Designing a minibinder against an NADP-dependent oxidoreductase domain

The chemical problem at this site was one of mixed company: greasy side chains lay among amides and charged groups. A binder had to cover the former while finding partners for the latter, since polar groups pay a price for leaving water. The target was an NADP-dependent oxidoreductase domain-containing protein from Didymodactylos carnosus, possibly just one domain of it. Every structure here was predicted, and every binding outcome was computed from those structures rather than measured.

The target sequence was: MPSFGLGLYQADANERTVKVVKTAIDLGYRLLDTAQLYGNEIQTGQGIRASQIPREHIFITTKLYTTTGGRRQVLQSFQQSLNNLMVNYIDLYLIHAQ

The starting binder, 85 residues long, was: QRRAREEAEALARRLAESEGLRLRVLYAEPGEAIFLDRRTGILYVAANDADELERYLREYAREYPIDVTRFEFDGYTIFRLRRRR

Folding the sequences together gives this model.
């Protein structure tokens, strides 16, 4: 796991966040910490792709909101995160509301 | 709830050892669990109602590009969900 990461709490779901993510990676950040509840997974993924650093060098943490919706909700949330980030895997997937 | 989680953790350890995986329990209730392989991002779904789960997963696989593999392990039916290339 990389020593320093960029947390995306409170980052808006817009082009500014894409630039922030890209710039951080260009400056050497290799861990990105987002969540479904933050609403910016799409922009986080866009920033990663704009950096042109290979996916295997980026550590992505995101979070599902809760498991109270049961098995189906967990499966849907995980796939939605993959789709939003446009990646084939997530390095660390956490439960947000515990 | 605590027993369901403990049973899922135990199953995850045995499955991980058998298949060479590093599993995290994402969901646990009596008779059902979801595990994440931390190395590959592949999901494993354990259930005691395999027929209903398989029907649901077939619908899920129509919406998302995943391959679903069914196998038996330690008295459970396990579904492996791998993203299709």

Each mutant was built on the best design so far, which I will call the reference, and compared with it. The first reference was the starting binder, which the prediction could not place on the target with confidence.

Mutant 1. We began with two edits in the binder's second strand, Leu36Ser and Arg38Tyr, where neither original residue had an assignable partner. The predicted outcome was a loss of affinity, and the pair was left behind. The placement remained uncertain, so contacts offered no explanation, and neither edit could be blamed individually.

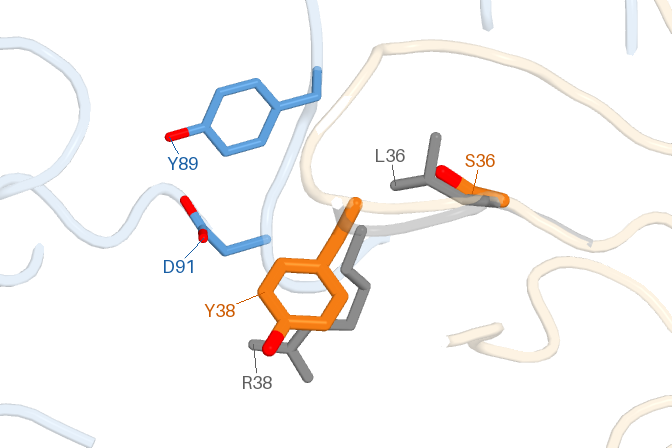
Leu36Ser and Arg38Tyr near target Tyr89 and Asp91, with the old binder laid onto the new pose; in all close-ups, old side chains are gray, new ones orange and target residues blue. The close-ups each come from a single predicted structure, whose polar contacts are dashed; some don't hold up in repeat predictions, and the text doesn't count them.

Mutant 2. Tyr60Lys replaced an aromatic ring in the binder's second helix, its contacts still unknown, with a flexible cation. On the prediction, this variant might well bind less tightly than the reference, and it was set aside. No reliable pose emerged. The ring may have supplied packing that lysine could not.

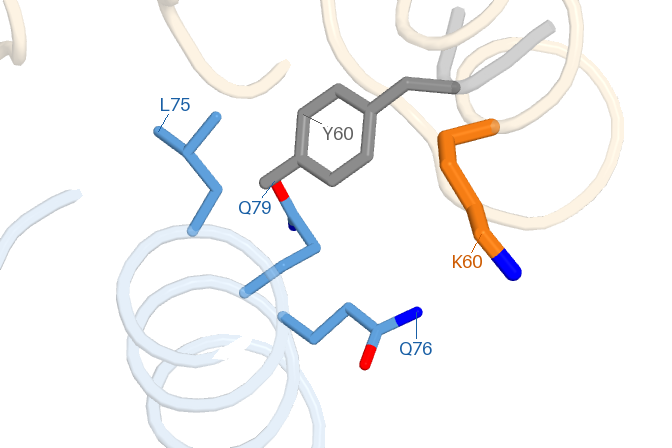
Tyr60Lys with target Leu75, Gln76 and Gln79.

Mutant 3. Back in the second strand, Glu32Trp and Ile34Lys exchanged an acid for a large ring and a hydrocarbon for a base, again at positions without established partners. Once they were introduced, the modelled interaction weakened, so neither was kept. The binder still had no dependable position from which to read a cause.

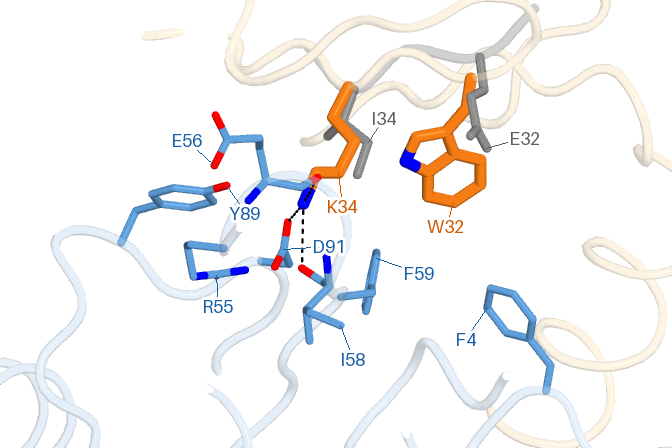
Glu32Trp and Ile34Lys, with the old binder laid onto the new pose, near target residues including Phe4, Arg55, Glu56, Phe59 and Tyr89.

Mutant 4. Ile34Val removed a single carbon from that same isoleucine. It came out as probably looser than the reference in the prediction, and isoleucine stayed. The pose was again unresolved, though a preference for the full hydrophobic side chain would fit both mutants at this position.

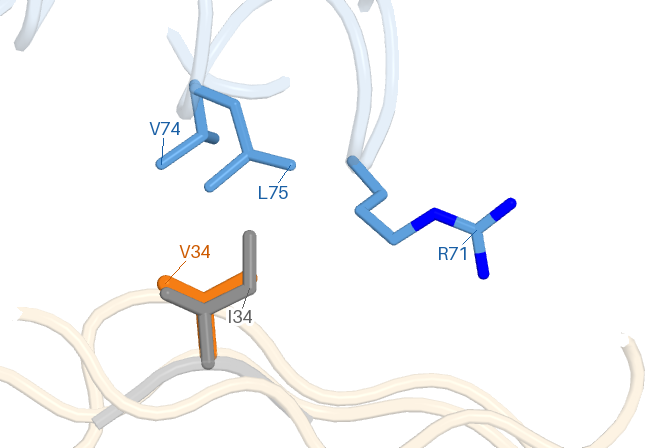
Ile34Val with target Arg71, Val74 and Leu75.

Mutant 5. Leu57Gln put an amide into the second helix in place of a leucine with no known target contact. This variant was predicted to bind worse and was dropped. Without a trustworthy pose, I cannot say whether the interface or the binder's own fold suffered.

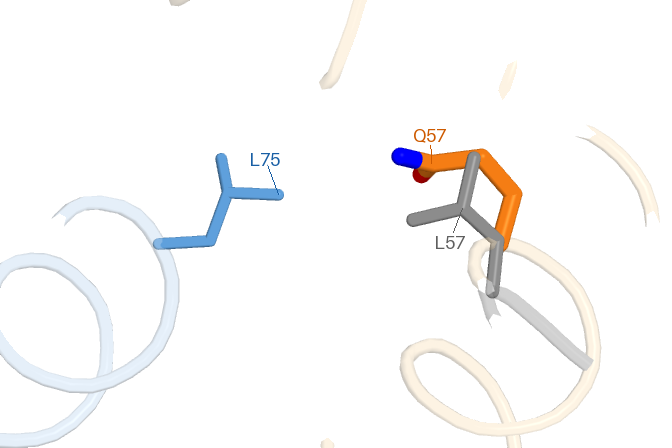
Leu57Gln with target Leu75.

Mutant 6. Ala47Asp added an acid to the third strand, while Arg85Gln removed a positive side chain from the binder's tail. Neither old residue had a defined partner. The computed affinity was far higher, and this pair became the reference. There was now a confident pose, in which binder Asp47 formed a salt bridge with target Arg71 and binder Gln85 grazed target Asn88. The charge pair was the more obvious explanation, but the edits arrived together and their shares could not be separated.

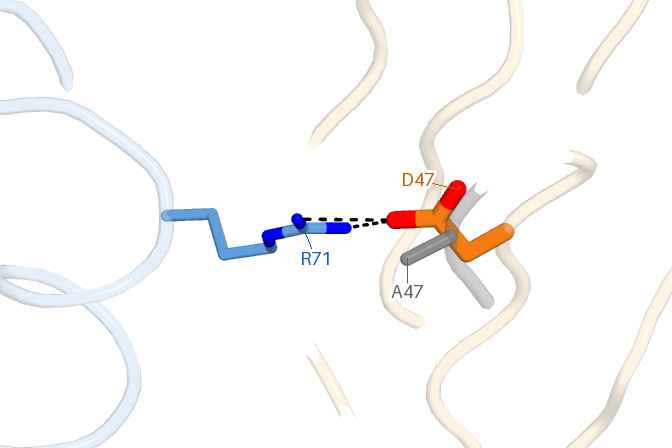
Ala47Asp with target Arg71.

Mutant 7. Leu36Ile moved the branch point of a second-strand side chain that rested against target Phe78 and Tyr93. The predicted outcome was a gain of affinity, and the edit was carried forward. Ile36 retained only Phe78, and binder Tyr27 left target Val74. However, binder Glu63 and Tyr64 gained hydrogen bonds to target Gln76, with Tyr64 also packing against it. Isoleucine's early branch generally suits strands, and it may have helped the binder settle differently.

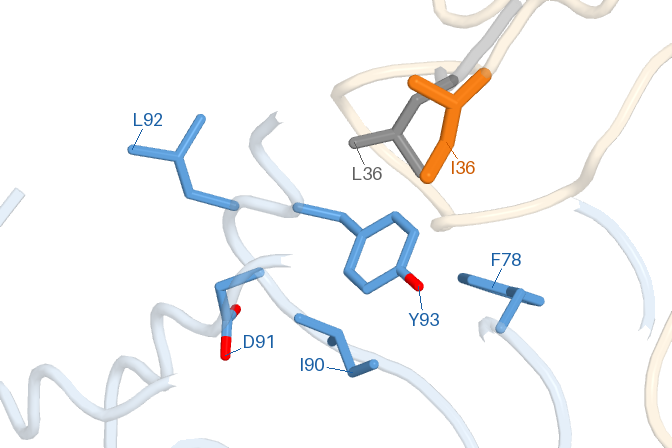
Leu36Ile with target Phe78, Tyr93 and neighbouring residues.

Mutant 8. Glu52Lys and Arg84Glu reversed two charges. Binder Glu52, in the second helix, had formed a salt bridge with target Arg72, and Arg84, in the tail, had only brushed target Asn88. This variant was expected to bind far less tightly than the reference and was discarded. The pose became uncertain again. A lysine facing an arginine plausibly turned attraction into repulsion, although the tail edit may have contributed.

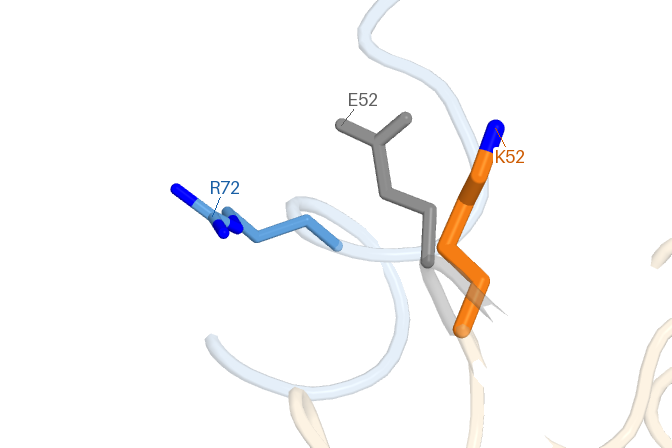
Glu52Lys with target Arg72.

Mutant 9. Glu52Gln neutralized that same partner of target Arg72, and Arg83Lys changed the base in the fifth strand. Binder Arg83 had hydrogen-bonded to target Gln79 and Asn83 while lying against Leu82 and Asn88. With both edits introduced, the modelled interaction weakened sharply, and the reference stood. No confident placement survived. Glutamine lacks the acid's charge, and lysine lacks arginine's flat array of hydrogen-bond donors, so either loss could have been responsible.

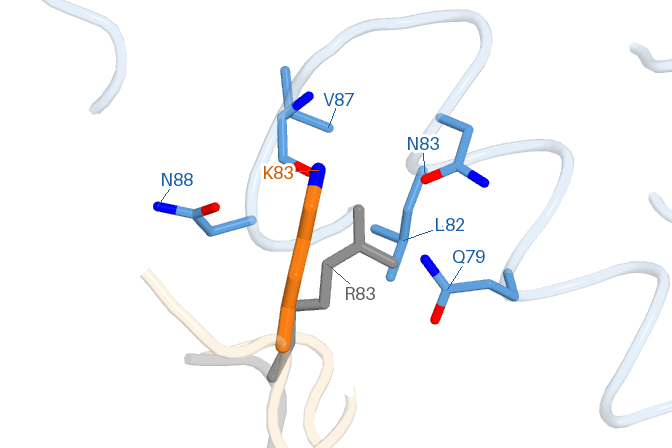
Arg83Lys with target Gln79, Leu82, Asn83 and Asn88.

Mutant 10. Leu26Ile altered a first-strand residue that nestled against target Val74, Tyr93 and Ile95. The prediction flagged it as probably looser, so leucine remained. Ile26 reached only Tyr93, and binder Arg24 lost its hydrogen bond to that residue's backbone. Leucine branches farther out, which apparently let it fill this patch better. The swap favored at position 36 thus did not transfer here.

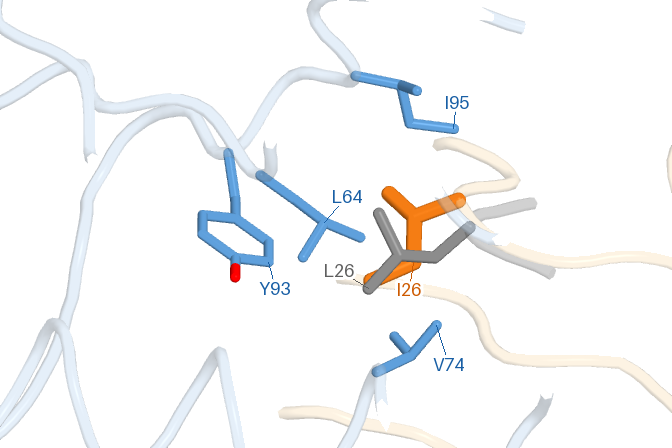
Leu26Ile with target Leu64, Val74, Tyr93 and Ile95.

Mutant 11. Arg5Val changed a first-helix residue that had no consistent contact with the target. The prediction showed essentially no gain and no loss, and the reference was unchanged. Valine found no lasting partner either, suggesting that this position lay outside the interface.

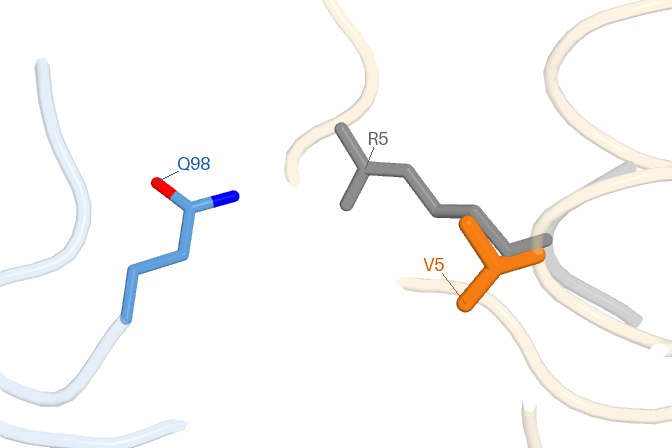
Arg5Val with target Gln98.

Mutant 12. Leu43Lys placed a charge in the third strand, where binder Leu43 had leaned on target Phe78. The computed affinity was far lower, and the edit was rejected. The binder could no longer be placed reliably. Lysine can sometimes pair with an aromatic ring, but here the cost of burying its charge probably dominated.

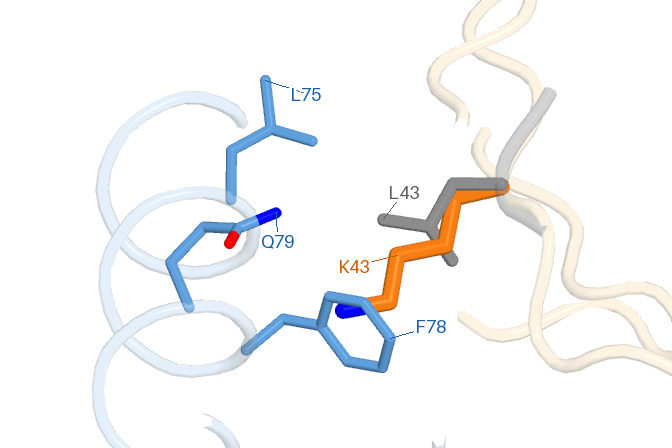
Leu43Lys with target Leu75, Phe78 and Gln79, the variant laid onto the earlier design's pose.

Mutant 13. Tyr64Phe removed the hydroxyl from a binder loop residue that hydrogen-bonded to target Gln76 and packed against Gln76 and Gln79. The predicted outcome was a large loss of affinity, so tyrosine stayed. Phe64 kept the packing but not the hydrogen bond. Elsewhere, binder Tyr27 and Ile36 picked up target Val74 and Tyr93 respectively, while the salt bridge from binder Glu52 to target Arg72 disappeared. The penalty may therefore have reflected a wider shift as much as the missing hydroxyl.

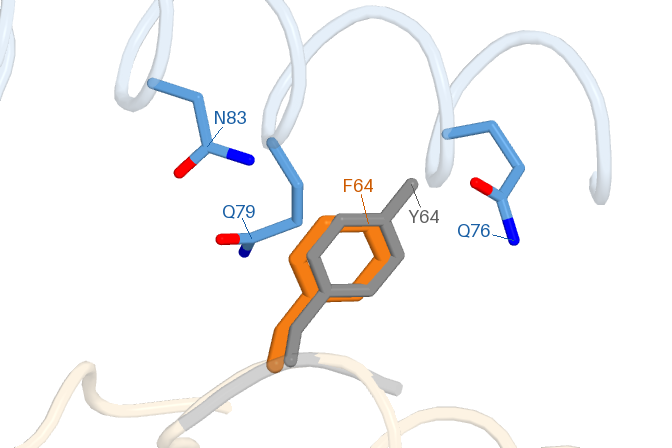
Tyr64Phe with target Gln76, Gln79 and Asn83.

Mutant 14. Asp47Phe substituted a ring for the binder acid that paired with target Arg71. Taken alone, this edit was predicted to make binding far weaker, and it went no further. Confidence in the pose vanished. Neither alanine nor phenylalanine here had yielded a settled complex, which supported a role for the salt bridge, though phenylalanine's bulk may also have hurt.

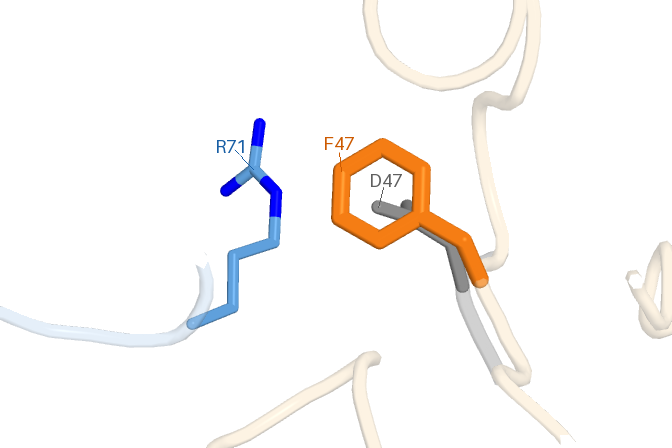
Asp47Phe with target Arg71.

Mutant 15. Arg83Thr, this time a lone edit, shortened the binder side chain that spanned target Gln79, Leu82, Asn83 and Asn88. Once it was introduced, the modelled interaction weakened greatly, and arginine was retained. The placement was again unreliable. Threonine presumably could not reach those partners, and the earlier lysine mutant, although confounded by its second edit, was consistent with a need for arginine itself.

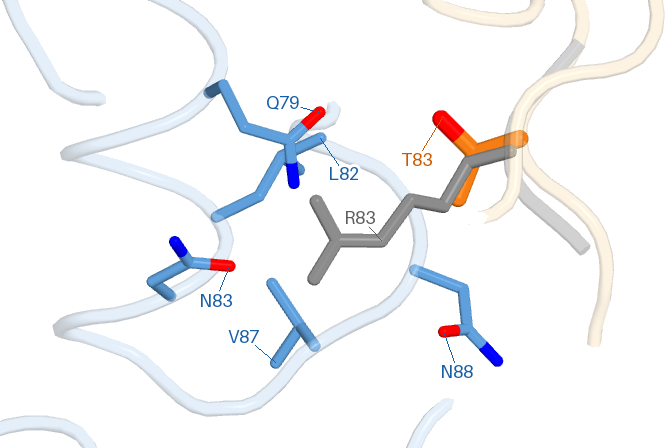
Arg83Thr with target Gln79, Leu82, Asn83 and Asn88.

Mutant 16. Ile66Val trimmed a fourth-strand residue that made only glancing contact with target Gln79. The prediction marked it as probably tighter, and it became the reference. Val66 skimmed Gln79 just as before, while binder Glu63 and Tyr64 lost their contacts with target Gln76. The contacts did not explain the gain. They did suggest that those hydrogen bonds were dispensable, and hence an incomplete explanation for mutants 7 and 13.

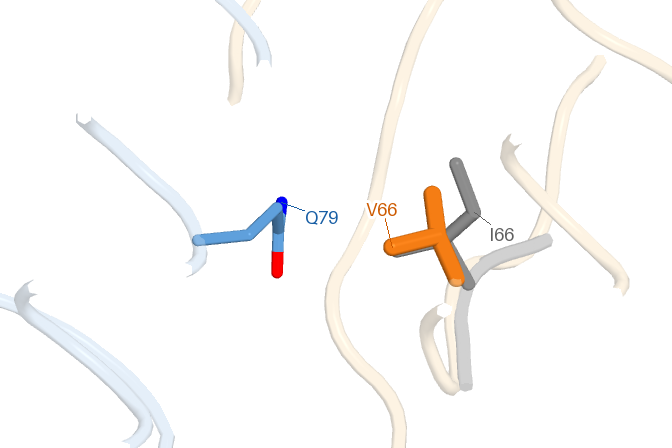
Ile66Val with target Gln79.

Mutant 17. Arg24Gln removed the charge from a first-strand residue that hydrogen-bonded to the backbone of target Tyr93. Predicted binding showed no real gain or loss, and the edit was not adopted. Gln24 made the same hydrogen bond, so the positive charge seemed unnecessary.

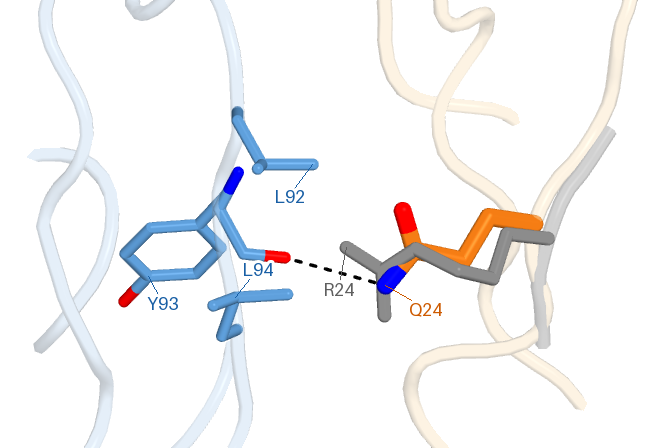
Arg24Gln with target Leu92, Tyr93 and Leu94.

The best design overall was mutant 16, carrying Leu36Ile, Ala47Asp, Ile66Val and Arg85Gln. It had a confidently modelled interface and was predicted to bind far better than the starting binder.

Its sequence was: QRRAREEAEALARRLAESEGLRLRVLYAEPGEAIFIDRRTGILYVADNDADELERYLREYAREYPVDVTRFEFDGYTIFRLRRRQ

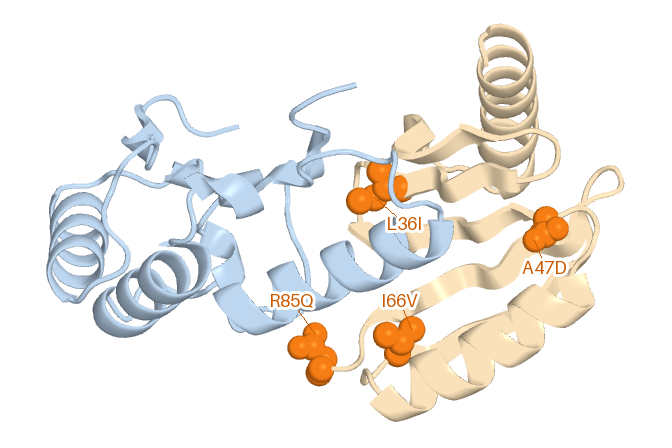
The whole final complex, with the target pale blue, the binder pale orange and side chains that differ from the start as orange spheres.

So what did this target want? The predictions favored acids facing its two helical arginines: binder Asp47 and Glu32 against target Arg71, and binder Glu52 against target Arg72. The evidence was firmest for Asp47, because the other two were never edited alone.

They also favored well-fitted hydrocarbon over the greasy patch. Binder Leu26 lay on target Tyr93 and Ile95, binder Ile34 on target Arg71, Val74 and Leu75, and binder Ile36 and Leu43 on target Phe78. Shape mattered, with leucine preferred at 26 and isoleucine at 36.

For the target's amides, the predictions favored side chains able both to pack and to hydrogen-bond. Binder Arg83 reached target Gln79 and Asn83, binder Tyr60 engaged target Gln79 and the Leu75 backbone, and the untested binder Tyr56 bonded to target Gln76. Tyrosine was also preferred at binder position 64, as was valine at 66, for less clear reasons. Positions 5 and 24 tolerated the substitutions tried. The changes to avoid, on these predictions, were removing the acids opposite the arginines, putting a charge against target Phe78, shortening binder Arg83, and assuming that a conservative swap would be harmless.